The binder covered a surface of the Veg protein made up of strands, adjoining loops and nearby helical segments, where hydrophobic side chains lay among polar and charged ones. All structures and outcomes described here were computed, and none was measured in an experiment.

Target sequence: MAKSILEIKQELEGRVGQRVLVTAQAGRKRVAKHHGVLSKTYPAIFVVHVNEGQGQISRISYSYTDLLTQNISIDFEDEEAQA

Starting design, a 94-residue minibinder: SAAQRAEEREVLRMYKINFYRFLRNTRRLLREKRAEVGETDFVRSSAEALRGISGAVAGFARSIRDPDAPYDASVRRATAILEKQLRLILRLLQ

Here is the predicted structure of the unmutated complex.
């Protein structure tokens, strides 16, 4: 069930700083998984800092519409009991 | 501060990149819907909405080329674009 944009923004704002797994669609039946930290939210986008390995950090931005269309999904690794 | 302004400019560029990605993806979705159901009133009105969003994105992209563009005004423009995008995509997913 799709959440409203306000609900999505509120959830992400409350979890800034938490570890995340971002699963992104990379083509037909392909996904890319990125472990990172939800570093900041902005009114129309949010940013994840992804560990690339060897001490390298990438900064990736996504639109909230990507969550609504399920082009990406976010799982918060620090907490398990959120509904 | 200079660091804060640099971060703000980077955020606005990230908005622009994500807005154009939305346009590309949504144009494809609308083409698929049109092929499925034909030129219904729903398809025509959705195409008109997408054209409006495209114009707003182009205007936003132009406005942020000005290094003196006020950040909070730019954010309000970006938020308005997001709202229009949400209304359109929710219709297309039904």
């Amino acid at each position: 069930m799709a959440k409203s944009i306000l609900e999505i923004k509120q959830e992400l704002e409350g979890r800034v700083g938490q570890r995340v797994l971002v699963t992104a669609q990379a083509g037909r039946k392909r996904v890319a998984k990125h472990h990172g930290v939800l570093s900041k939210t902005y009114p129309a986008i949010f940013v994840v800092h992804v560990n690339e390995g060897q001490g390298q950090i990438s900064r990736i931005s996504y639109s909230y519409t990507d969550l609504l269309t399920q082009n990406i999904s976010i799982d918060f690794e620090d907490e398990e009991a959120q509904a | 501060s200079a660091a804060q302004r640099a971060e703000e400019r980077e955020v606005l560029r990230m908005y622009k990149i994500n807005f154009y990605r939305f346009l590309r993806n949504t144009r494809r979705l609308l083409r698929e819907k049109r092929a499925e159901v034909g030129e219904t009133d729903f398809v025509r009105s959705s195409a008109e909405a997408l054209r409006g969003i495209s114009g707003a994105v182009a205007g936003f992209a132009r406005s942020i080329r000005d290094p003196d563009a006020p950040y909070d005004a730019s954010v309000r423009r970006a938020t308005a674009i997001l709202e229009k995008q949400l209304r359109l995509i929710l219709r297309l997913l039904q």

Binder helix 1 lay across the target's strands and the loop holding Pro43 and Ala44, while helix 3 reached that loop and the helical residues Ile5, Thr65 and Thr69. Each candidate carried one or two binder mutations and was compared with the template, the best design up to that point.

The N18R candidate was predicted to bind more weakly than the starting design. In helix 1, Asn18 had hydrogen-bonded to the target's Ser61 and packed against Ile45, Tyr62 and Ser63. The candidate could not be placed reliably, but a long, charged arginine may have been too large for a site occupied by a compact amide.

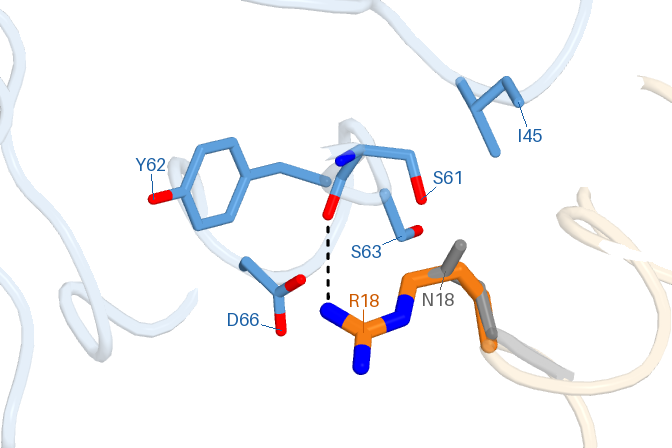
N18R is shown with target Ile45, Ser61, Tyr62 and Ser63, with the old side chain gray, the new one orange and target residues blue. Each close-up shows one of several predicted models, with close polar atoms joined by dashes; some don't hold up in repeat predictions, and the text doesn't count them.

With E7A and F19E, both in helix 1, the modelled interface deteriorated sharply. Glu7 had formed a hydrogen bond to the target's Tyr42 and a salt bridge with Arg59, and Phe19 had rested on Ala44. No dependable pose emerged. Either removing the carboxylate or introducing a charge beside nonpolar Ala44 could have been responsible.

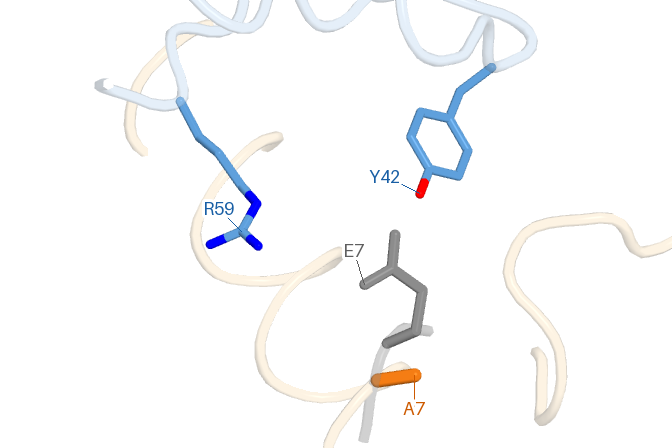
E7A is shown with target Tyr42 and Arg59.

L93Q, at the end of helix 3, was predicted to bind more tightly. Leu93 had only grazed the target's Leu68; glutamine grazed both Leu68 and Thr69, and binder Ile89 gained packing on Thr65. A polar side chain may have suited this peripheral position, although such light contacts explained little. This candidate became the template.

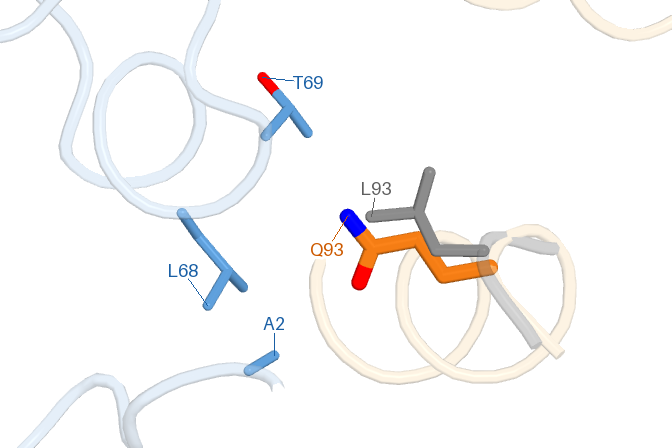
L93Q is shown with target Ala2, Leu68 and Thr69.

The modelled interface deteriorated with L90R, also in helix 3. Leucine had scarcely reached the target's Ala2, whereas arginine hydrogen-bonded to the backbone of Lys3. Other contacts formed, including a salt bridge from binder Glu7 to target Lys40, but binder Ile89 lost its packing on Thr65. These gains left the outcome without a clear explanation.

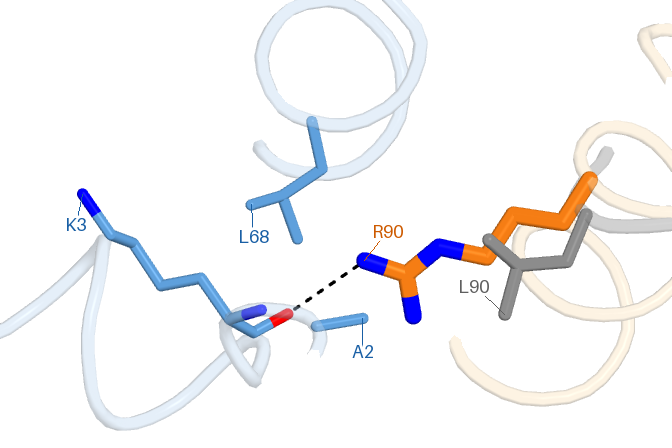
L90R is shown with target Ala2, Lys3 and Leu68, with the old binder overlaid on the new pose.

Combining F22L in helix 1 with L82A in helix 3 improved the modelled interface. Leu22 packed on the target's Thr65, which phenylalanine had only brushed in the template. Position 82 exchanged packing on Ala44 for a backbone hydrogen bond to Thr65. Binder Leu86 and Leu90 gained packing on target Thr65 and Thr69, respectively, though some contacts elsewhere were lost. The smaller side chains may have let the helices settle closer to the target. Their contributions were not separated, and both were carried forward.

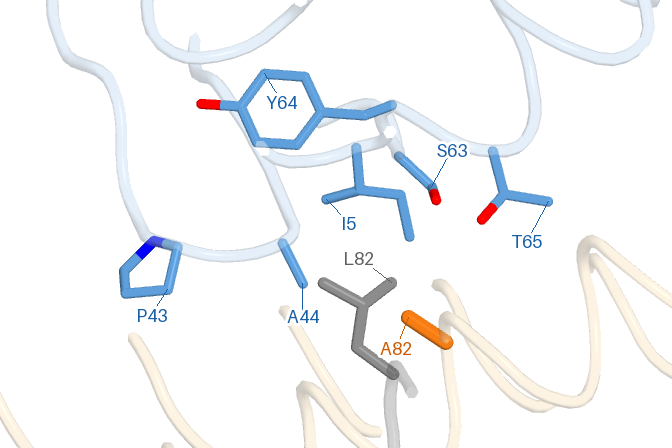
L82A is shown with target Ile5, Ala44 and Thr65 among the surrounding residues.

V11M was predicted to bind much more weakly. Like valine, methionine packed from helix 1 onto the target's Tyr42, yet binder Ala82, Leu90 and Gln93 lost contacts with target Thr65 and Thr69. The longer side chain may have shifted the binder enough to loosen helix 3.

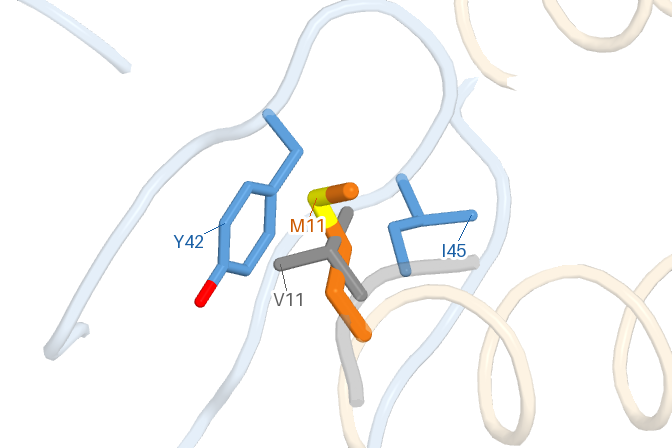
V11M is shown with target Tyr42 and Ile45.

For Y15K, the modelled interface deteriorated severely. Tyr15, in helix 1, had packed on the target's Ala44 and Ile45 and hydrogen-bonded to the Ala44 backbone. The lysine candidate had no reliable pose; a flexible, charged side chain was probably a poor substitute for an aromatic ring on this nonpolar patch.

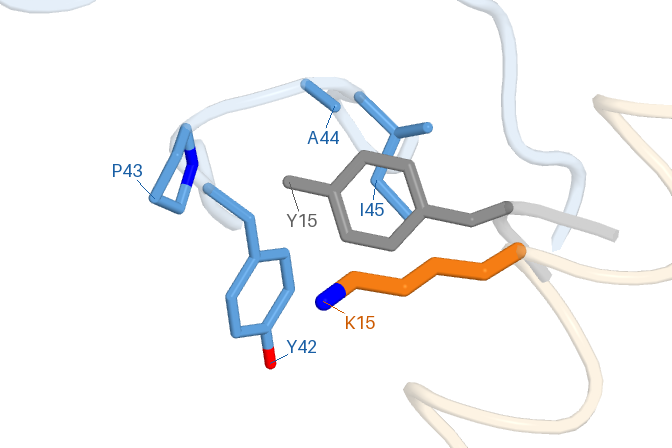
Y15K is shown with target Tyr42, Pro43, Ala44 and Ile45.

A candidate carrying L22M and L86M was predicted to bind far more weakly. The methionines kept the leucines' target partners: Thr65 for position 22, and Ile5, Thr65 and Leu68 for position 86 in helix 3. However, binder Ala82, Leu90 and Gln93 lost their hold on Thr65 and Thr69, suggesting that side-chain shape mattered as well as hydrophobicity at one or both positions.

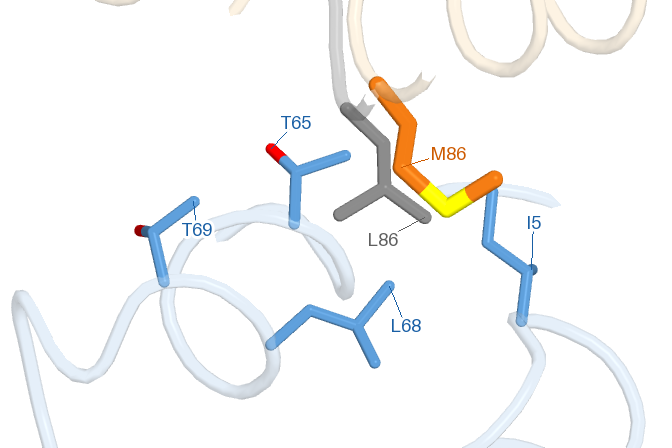
L86M is shown with target Ile5, Thr65, Leu68 and Thr69.

The pairing of E10A and E83F was predicted to bind more weakly. In helix 1, alanine gave up glutamate's faint contact with the target's Arg59. In helix 3, phenylalanine packed on target Ile5 as glutamate had, so the ring found no new partner. Binder Ala82 lost its hydrogen bond to Thr65, an effect attributable to neither mutation alone.

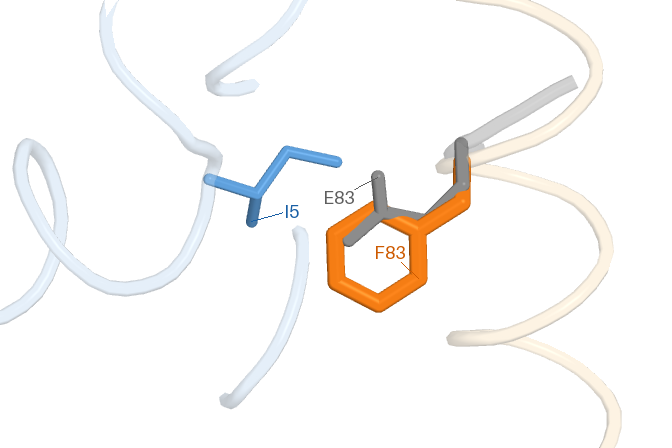
E83F is shown with target Ile5.

V11L together with A82S caused the modelled interface to deteriorate. Leu11 retained valine's packing on the target's Tyr42 and added Ile45, but Ser82 lacked the backbone hydrogen bond and only skimmed Ile5, Ala44 and Thr65. Extra bulk at either position may have disturbed the fit.

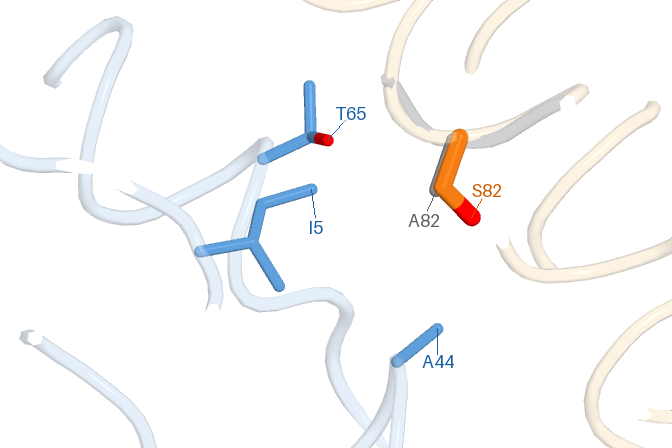
A82S is shown with target Ile5, Ala44 and Thr65.

With V11T and Y15L, the binder was predicted to bind much more weakly. Thr11 still lay on the target's Tyr42 and Leu15 on Ala44 and Ile45, but the hydrogen bond from position 15 disappeared, as did that between binder Ala82 and target Thr65. Losing the tyrosine, or placing a polar hydroxyl against Tyr42, could account for the result.

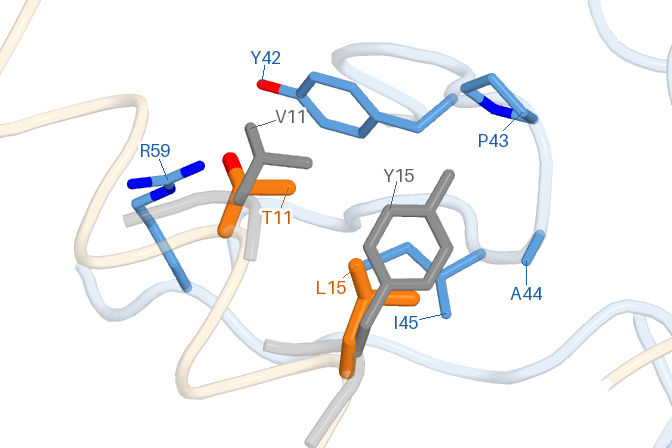
Y15L and V11T are shown with target Tyr42, Pro43, Ala44, Ile45 and Arg59.

The modelled interface deteriorated when R9Q was combined with I89V. Position 9, in helix 1, had no stable target contact with either side chain. In helix 3, valine packed on the target's Thr69 as isoleucine had. The shorter side chain may have covered it less well, but the contacts did not reveal a cause.

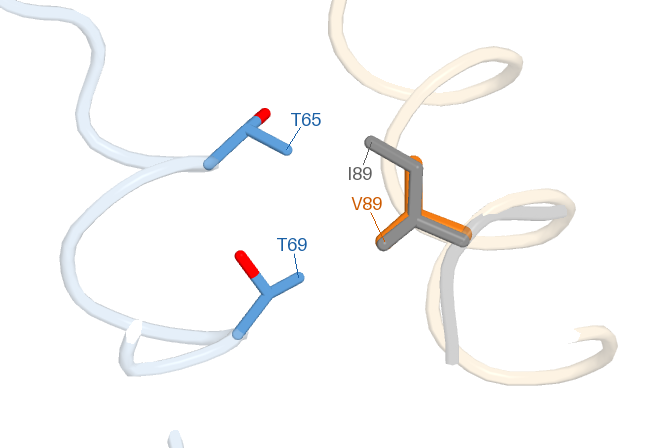
I89V is shown with target Thr65 and Thr69.

N25R in helix 1 and T79V in helix 3 gave a candidate predicted to bind more tightly. Asn25 had hardly reached the target's Asn71. Arginine packed against it, formed a salt bridge with Asp66 and hydrogen-bonded to the side chain and backbone of Thr69. Val79 packed on target Pro43, where threonine had made only glancing contact with the loop. Binder Tyr15 also packed on Pro43 and moved its hydrogen bond from the backbone of Ala44 to that of Pro43. A long cation at the acidic site and a nonpolar group against proline could both have helped, and both entered the template.

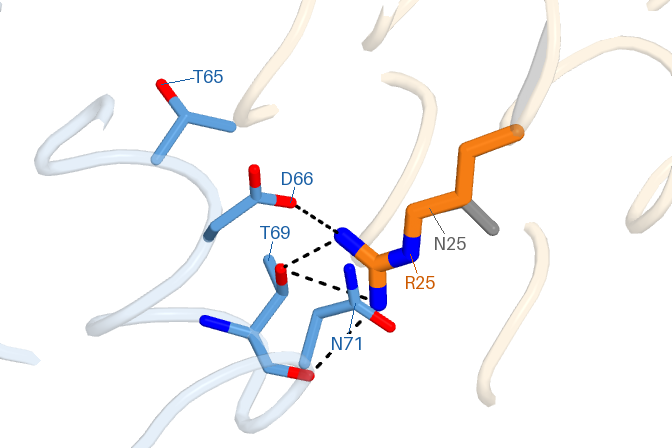
N25R is shown with target Thr65, Asp66, Thr69 and Asn71.

The L22K and E83M candidate was predicted to bind far more weakly. Leu22 had packed on the target's Thr65, while Glu83 had only brushed Ile5 in this template. The new pose was too uncertain to interpret. Burying a lysine charge against Thr65 was a plausible cost, though the methionine could not be excluded.

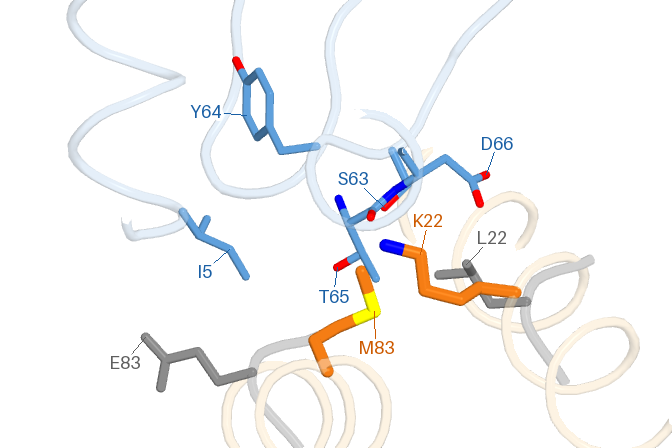
L22K and E83M are shown with target Ile5, Ser63, Thr65 and Asp66, with the variant overlaid on the earlier design's pose.

Y15F with L22Y made the modelled interface deteriorate greatly. Phe15 stayed on the target's Ala44 and Ile45 but, lacking a hydroxyl, lost the hydrogen bond to Pro43, along with the packing there. Tyr22 left Thr65 to pack on Ser63 and Asp66, hydrogen-bonding to the latter. Binder Asn18 and Arg21 lost contacts with target Tyr62 and Ser61, respectively. The missing hydroxyl, the bulkier ring at 22, or both may have unseated helix 1.

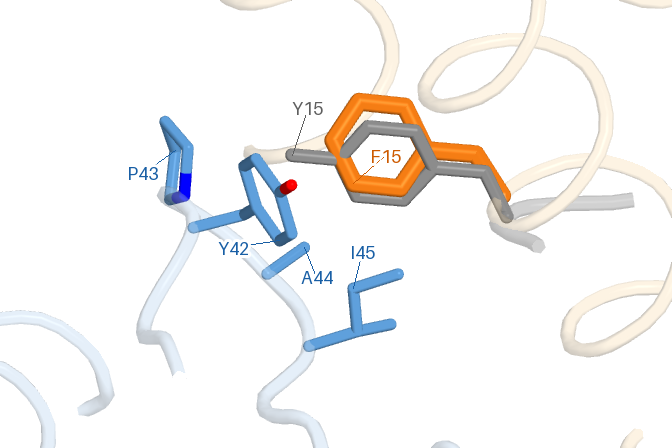
Y15F is shown with target Tyr42, Pro43, Ala44 and Ile45.

A82Y and Q85K, both in helix 3, were together predicted to bind more weakly. Tyr82 packed on the target's Ala44 and Ser63 instead of hydrogen-bonding to Thr65, and Lys85 lost glutamine's light contact with Thr65. Binder Glu83 gained packing on Ile5, but Tyr15 lost its contacts with Pro43 and Arg25 its salt bridge with Asp66. The large ring may have pushed the surfaces apart, although its effect was not isolated.

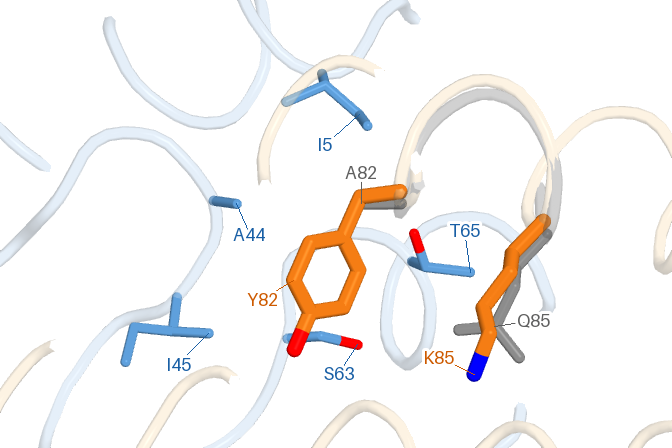
A82Y and Q85K are shown with target Ile5, Ala44, Ile45, Ser63 and Thr65.

The best design overall carried F22L, N25R, T79V, L82A and L93Q. Its interface was modelled with confidence, and it was predicted to bind much more tightly than the starting design.

Final design: SAAQRAEEREVLRMYKINFYRLLRRTRRLLREKRAEVGETDFVRSSAEALRGISGAVAGFARSIRDPDAPYDASVRRAVAIAEKQLRLILRLQQ

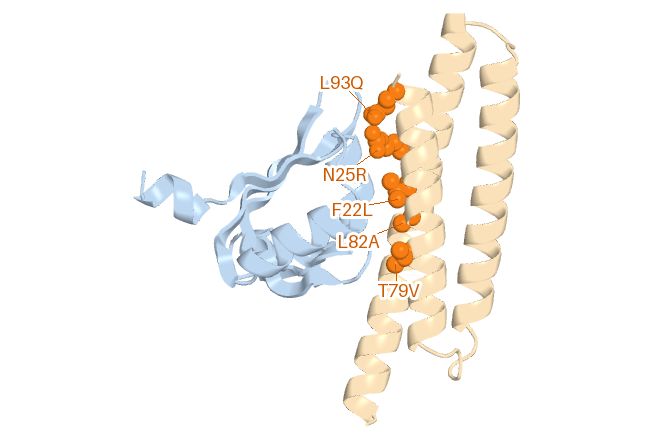
The whole final complex is shown with the target pale blue, the binder pale orange and the side chains that differ from the start as orange spheres.

Against this target, the predictions favored closely fitting nonpolar side chains flanked by polar contacts. On binder helix 1, these were a compact Val11 on the target's Tyr42, Met14 on Ile45 and Val47, the ring and hydroxyl of Tyr15 at the Pro43 loop, and Leu22 on Thr65. Polar contacts came from Glu7 to target Lys40 and Tyr42, from Asn18 and Arg21 to Ser61, and from Arg25 to Asp66 and Thr69. On helix 3, the favored arrangement placed Val75 and Val79 on target Pro43, a small Ala82 beside Thr65, Leu86 on Ile5, Thr65 and Leu68, and Ile89, Leu90 and a polar Gln93 around Thr69.

Single mutations argued against methionine at binder position 11, lysine at 15 and arginine at 18 or 90. Paired mutations suggested, less certainly, avoiding the loss of Glu7 or the Tyr15 hydroxyl, side chains larger than alanine at 82, and replacements for leucine at 22 or 86. Added contacts alone were an unreliable guide, since the predictions generally favored designs that kept both helices seated on the target.